Scientist: The target is a DUF306 domain-containing protein from Croceibacter.

Target sequence: MKAILKISLILTIFCLYSCAETQQVLETTGRVQLDGTYTITTLNGDSVNGMTINFSGITKRVSGNGGCNQYFADYTLNNLTLSIGDIGATKKACPNLDNETELFEALANVGSYNSVGKSLTLYSKDNNDVLIEATEN

Starting nanobody, numbered sequentially along the chain: EVQLVESGGGLVQTGDSLRLSCAASGSISGIQSMAWFRQAPGKQRELVARVYSSGSTAYADFAKVRFTISRDTAKQTVYLQMSSLRPEDTAVYYCAVLIRLRKYWGQGTQVTVSS

Predicted complex (target, then binder):
Amino acid sequence: MKAILKISLILTIFCLYSCAETQQVLETTGRVQLDGTYTITTLNGDSVNGMTINFSGITKRVSGNGGCNQYFADYTLNNLTLSIGDIGATKKACPNLDNETELFEALANVGSYNSVGKSLTLYSKDNNDVLIEATEN
Amino acid sequence: EVQLVESGGGLVQTGDSLRLSCAASGSISGIQSMAWFRQAPGKQRELVARVYSSGSTAYADFAKVRFTISRDTAKQTVYLQMSSLRPEDTAVYYCAVLIRLRKYWGQGTQVTVSS
């Protein structure tokens, strides 16, 4: 049966083409350096206002406004792992600091990131949940 | 596992009041906040009110005057007292809790306000 043999050959060719198209596996997060100023748009899945985050790729410092106070920390980037160190902040008295506290808790739990175009996403080191979404200024 | 059980929704008339309840159970140690959200037909889900473990609250502008969020810590239950209801308040109301930086959602309860 020549038809059966031809169909089998065509199927193997399609399999090879399908395997060859996995080229988009990684446009990588390892491309870079995490550098720039971002406006935080969500925190733990909720829309937020007045929060920013800036990464210096040279000094390895992160800084920003937590809604009330300015904050800063050192960060390290090792392969795909992002770690944000102890957070220092100014101590302004504001009506409600709970959103800012939530941001600082989220920053302390960051384990990785993804940056595509102007979008930045920071992920939990414990479970890979999205902690923070931000847009480059 | 976390379970959120919402109740108190229903059909009411303009000007009526409703009280929504959400009881949290399961692996719920470490609640950072409890909140109510709503989603009207054709709209994005939006915050109504949140209560933090500190006791502080936050309200959306439309809710500040007419709605009150409260929490019974012993029962791990959050309430939304809604007063002076309007047709614009018609939505599915969702309970949410933040536990160790993970958000859990209830199934939602329908509130319908007829004119």

Colleague: All structures and binding outcomes here come from computed models of the complex, not from measurements.

Scientist: What happens when the nanobody takes Ile28 to Thr in CDR1 and Leu101 to Gly in CDR3?

Colleague: That variant is a poorer predicted binder than the start, which remains the working design. Ile28 has no consistent target contact, while Leu101 rests against the target's helical Glu105, Ala106 and Asn109. Glycine would give up that packing, but the variant cannot be placed reliably, and the effects of the two substitutions cannot be separated.

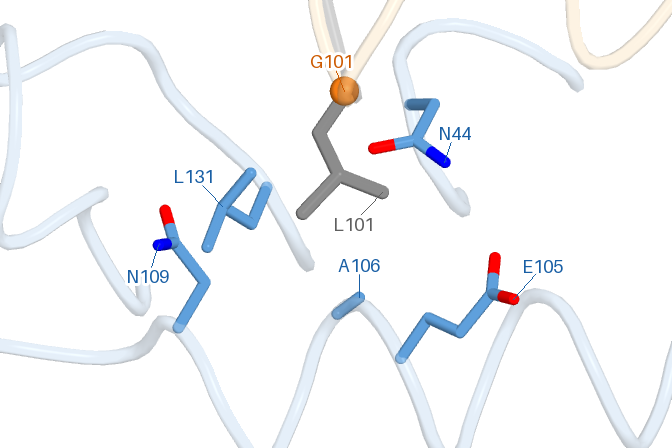
Leu101 to Gly, overlaid on the earlier pose, with the old residue gray, the new one orange, and target Asn44, Glu105, Ala106, Asn109 and Leu131 blue. Only one of the repeated predictions is pictured each time, with dashes for its possible hydrogen bonds; the text counts only contacts that most of the models share.

Scientist: What about Arg102 to Ser, next along CDR3?

Colleague: It is predicted to impair binding, so arginine stays. Arg102 lies against the target's Asn127 and forms a salt bridge with Asp129. The variant's binding mode is uncertain, but a short, neutral serine cannot supply that charge pairing.

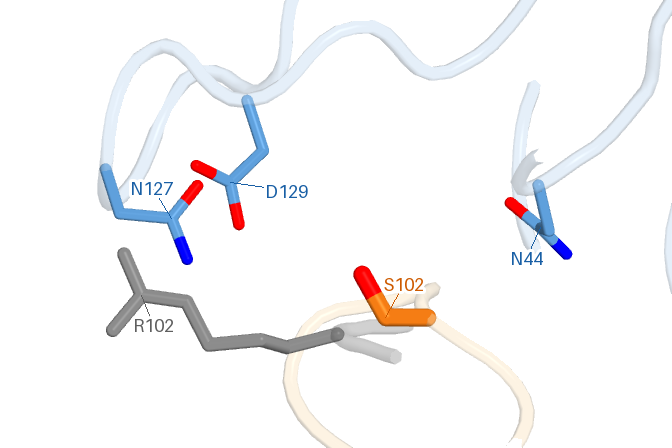
Arg102 to Ser, beside target Asn44, Asn127 and Asp129.

Scientist: And Arg102 to Tyr?

Colleague: This also underperforms the working design in silico and is dropped. No dependable pose shows what tyrosine touches. Since both a small and a bulky neutral replacement fall short, the positive charge facing target Asp129 probably matters.

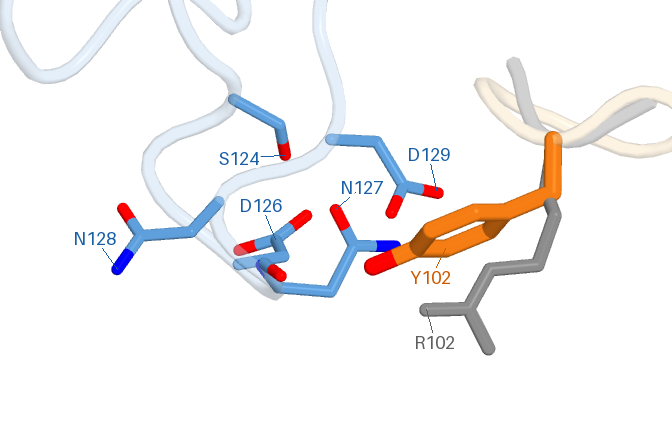
Arg102 to Tyr, overlaid on the earlier pose, near target Asp126, Asn127 and Asp129.

Scientist: How does Ser56 to Tyr in CDR2 fare?

Colleague: The variant is a poorer predicted binder, so serine is retained. Ser56 hydrogen-bonds to the target's Asp98. Tyrosine carries its hydroxyl much farther out and may be unable to make that bond, though the modelled complex is too uncertain to tell.

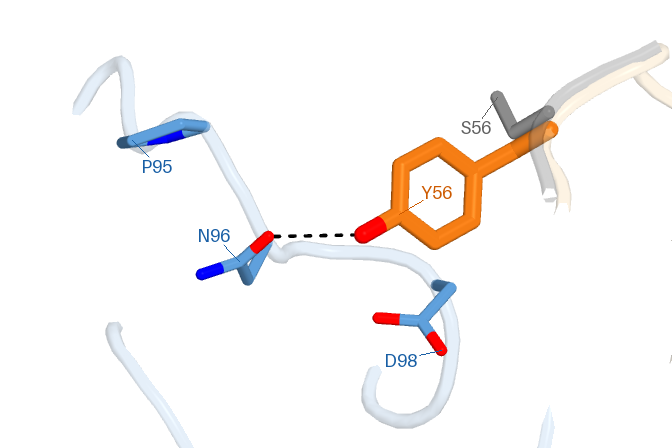
Ser56 to Tyr, with target Pro95, Asn96 and Asp98.

Scientist: What does Ser33 to Lys in CDR1 do?

Colleague: It is predicted to improve binding greatly, and this becomes the working design. Serine has no stable partner, whereas lysine forms salt bridges with the target's Asp46 and Glu102 and lies along Glu102. Its length and positive charge apparently suit this acidic patch. Nearby, the nanobody's Arg50 gains a hydrogen bond to target Asn99, and its Tyr52 bonds to target Glu102, although its Lys103 loses the bond to the backbone of target Asn44.

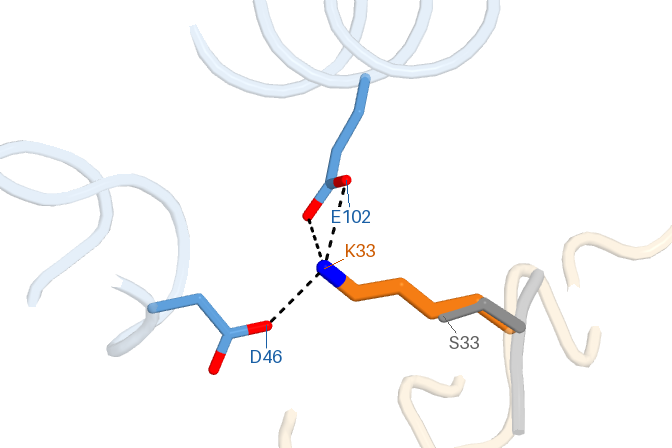
Ser33 to Lys, with target Asp46 and Glu102.

Scientist: From there, what about Lys33 to Pro together with Ser54 to Ile in CDR2?

Colleague: The pair underperforms badly in silico and is discarded. There is no trustworthy pose, but proline cannot reproduce lysine's salt bridges to target Asp46 and Glu102, and isoleucine lacks a hydroxyl to replace Ser54's hydrogen bond to target Asp98. Either loss, or both, could be responsible.

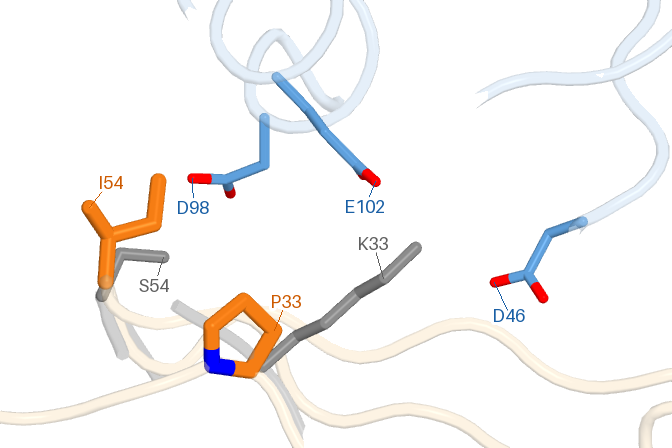
Lys33 to Pro and Ser54 to Ile, overlaid on the earlier pose, with target Asp46, Asp98 and Glu102.

Scientist: And Tyr52 to Leu in CDR2?

Colleague: That gives a much poorer predicted binder, leaving the working design as it is. Tyr52 sits against the target's Asp98 and hydrogen-bonds to Asn99 and Glu102. Leucine's contacts are unresolved, but it offers neither a flat ring nor a polar group, which may explain the drop.

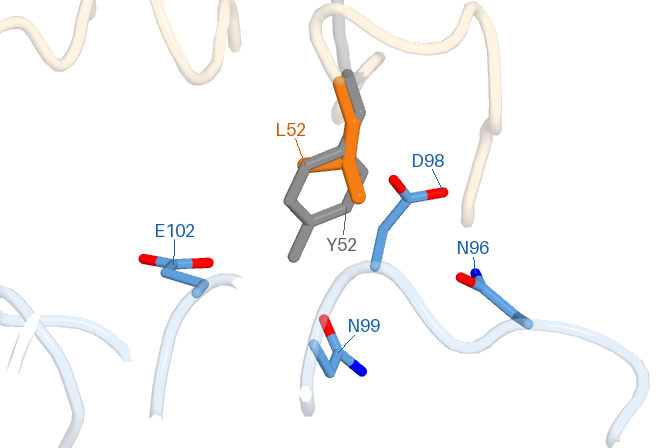
Tyr52 to Leu, overlaid on the earlier pose, near target Asp98, Asn99 and Glu102.

Scientist: And Tyr52 to Trp?

Colleague: This variant outperforms the working design in silico and replaces it. Tryptophan keeps the contact with target Asp98 and the hydrogen bond to Glu102, and now presses against Asn99 instead of bonding to it. The nanobody's Arg50 also loses its bond to Asn99. A broader ring that can still donate a hydrogen bond seems to outweigh those losses.

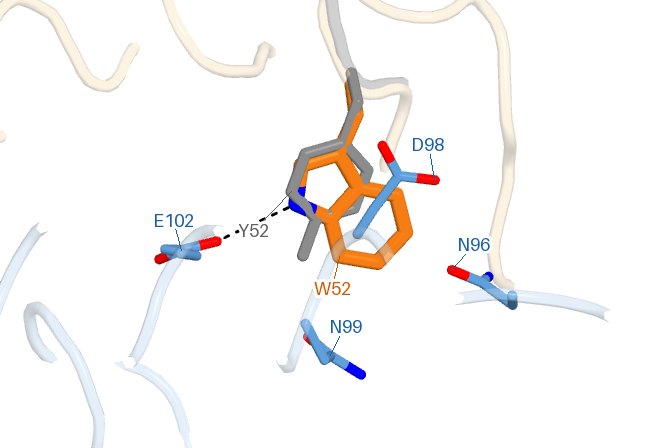
Tyr52 to Trp, near target Asp98, Asn99 and Glu102.

Scientist: What comes of combining Lys33 to Arg with Ser56 to Asn?

Colleague: The result is a better predicted binder, and both substitutions carry forward. Arginine preserves the salt bridges to target Asp46 and Glu102, without lysine's packing against Glu102. Asparagine, like serine, hydrogen-bonds to target Asp98, while the nanobody's Trp52 loses its bond to Glu102. These contacts do not explain the gain, and neither substitution can be credited alone.

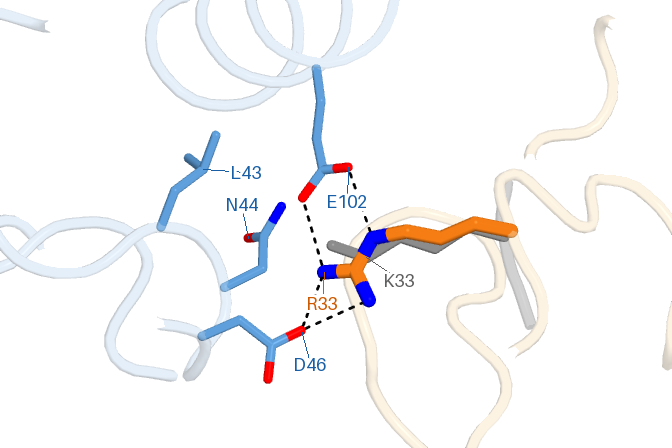
Lys33 to Arg, with target Leu43, Asn44, Asp46 and Glu102.

Scientist: Back in CDR3, how does Leu101 to Tyr do?

Colleague: It is predicted to impair binding sharply, so leucine stays. Tyrosine still touches target Glu105 and Asn109, reaches Leu131 and hydrogen-bonds to the Glu105 backbone, and the nanobody's Trp52 regains its bond to target Glu102. However, the contact with target Ala106 disappears. A close fit against that small nonpolar residue may matter more than the added interactions.

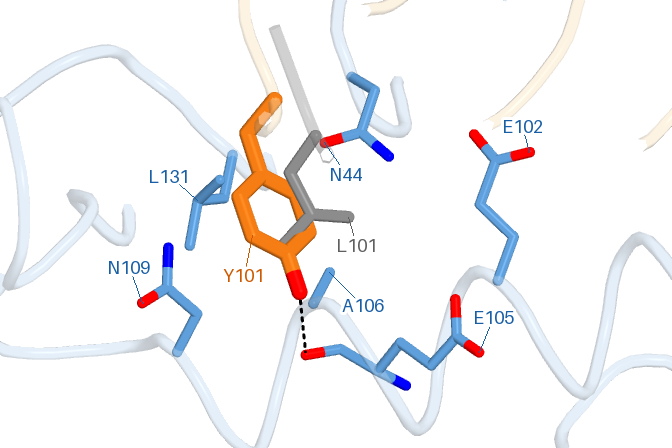
Leu101 to Tyr, with target Glu105, Ala106, Asn109 and Leu131.

Scientist: What about Leu101 to Ile?

Colleague: It too is a far poorer predicted binder than the working design and is set aside. Isoleucine meets target Glu105 and Asn109 but also misses Ala106. On the nanobody, Trp52 recovers its bond to target Glu102, while Arg102 no longer rests against target Asn127. Leucine and isoleucine are the same size, so the position of the branch probably matters here.

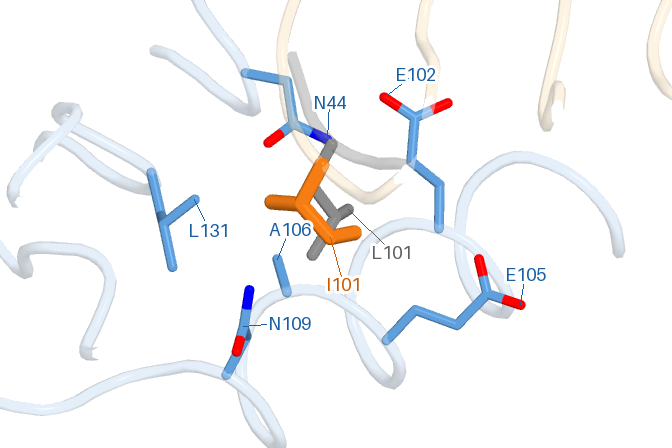
Leu101 to Ile, with target Glu105, Ala106, Asn109 and Leu131.

Scientist: And Leu98 to Glu with Leu101 to Val, both in CDR3?

Colleague: Together they underperform by a wide margin in silico, and both leucines remain. Leu98 normally nestles against the target's Asn44 and Glu102. Glutamate there could be repelled by Glu102, and valine may not reach Leu101's partners on the target helix. With no reliable placement and two simultaneous changes, both explanations are tentative.

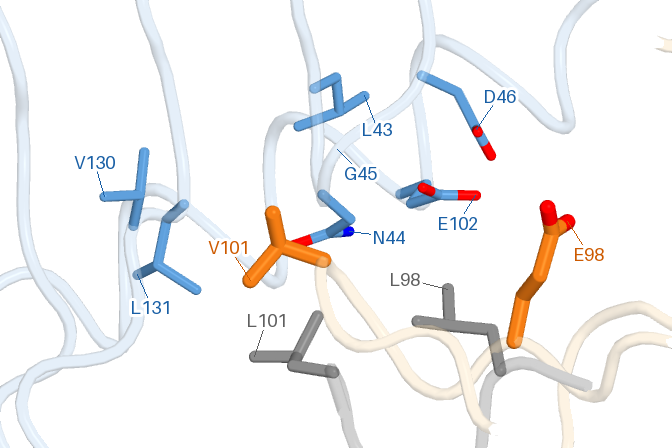
Leu98 to Glu and Leu101 to Val, overlaid on the earlier pose, near target Asn44, Asp46, Glu102 and Leu131.

Scientist: What does Asn56 to Phe do in CDR2?

Colleague: The substitution is predicted to impair binding and is not kept. Phenylalanine leans on the target's Asn96 but gives up the hydrogen bond to Asp98. Taken with the tyrosine variant at this position, that suggests a compact hydrogen-bond donor fits better than an aromatic ring.

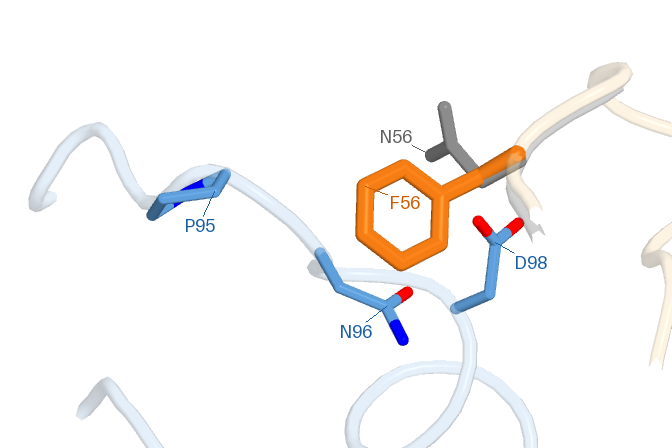
Asn56 to Phe, with target Pro95, Asn96 and Asp98.

Scientist: How about Gln32 to Lys in CDR1, along with Asn56 to Asp?

Colleague: This is a much poorer predicted binder, so the working design stands. Lys32 turns glutamine's hydrogen bond with target Glu105 into a salt bridge, but Asp56 puts a negative charge beside target Asp98, where asparagine makes a hydrogen bond. The nanobody's Phe37 also gains contact with target Asp46, and its Arg102 loses contact with target Asn127. Repulsion between the aspartates is a plausible cause, though neither substitution is assessed alone.

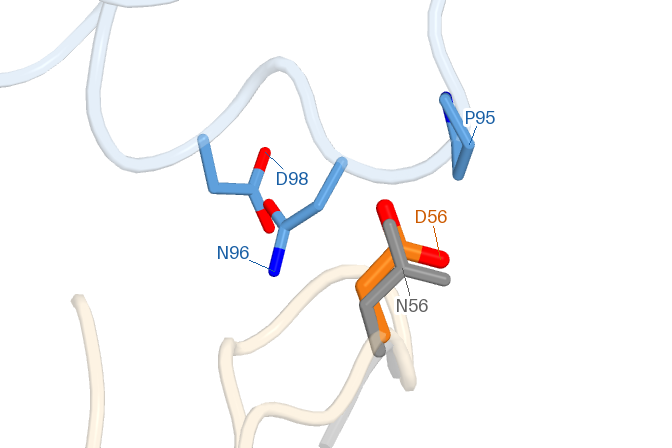
Asn56 to Asp, with target Pro95, Asn96 and Asp98.

Scientist: And Arg33 to Glu in CDR1?

Colleague: It underperforms severely in silico, so arginine is retained. The variant has no well-defined pose, but reversing the charge would presumably replace the salt bridges to target Asp46 and Glu102 with repulsion.

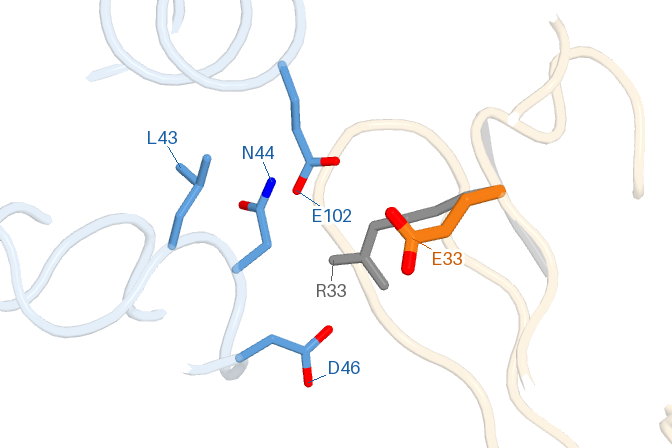
Arg33 to Glu, overlaid on the earlier pose, with target Leu43, Asn44, Asp46 and Glu102.

Scientist: Which design comes out best overall?

Colleague: The one carrying Ser33 to Arg, Tyr52 to Trp and Ser56 to Asn. It is a far better predicted binder than the start, and its interface is modelled with confidence.

Final sequence: EVQLVESGGGLVQTGDSLRLSCAASGSISGIQRMAWFRQAPGKQRELVARVWSSGNTAYADFAKVRFTISRDTAKQTVYLQMSSLRPEDTAVYYCAVLIRLRKYWGQGTQVTVSS

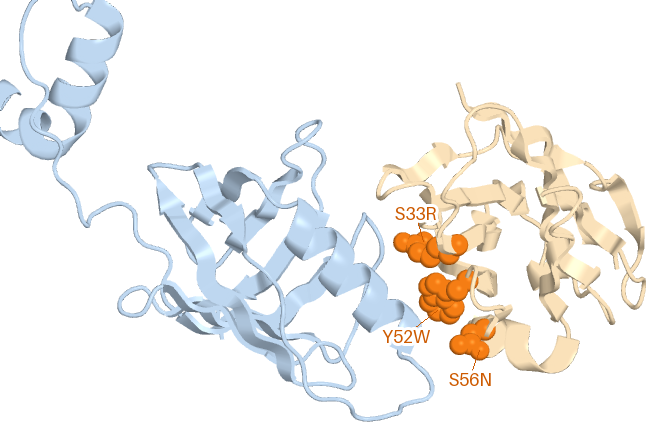
The final complex, with the target pale blue, the nanobody pale orange, and the side chains that differ from the start as orange spheres.

Scientist: So what does this target want from a binder?

Colleague: The predictions favor positive charges and hydrogen-bond donors facing its acidic surface. The clearest gain comes from a long, positive side chain at nanobody position 33, reaching target Asp46 and Glu102. The nanobody's Arg50 and Lys103 also pair with Asp46, and its Arg102 with target Asp129. Position 52 does best with a broad aromatic ring against target Asp98, accompanied by small polar residues at 54 and 56 that bond to the same aspartate, while Gln32 bonds to target Glu105. In CDR3, Leu98 covers target Asn44 and Glu102, and Leu101 appears to have the shape needed to reach target Ala106.

The predictions argue against negative charge at nanobody position 33, and possibly at 56 and 98, where the evidence comes from paired substitutions. They also disfavor leucine at 52, aromatic rings at 56, neutral replacements for Arg102, and exchanging Leu101 even for a residue as similar as isoleucine.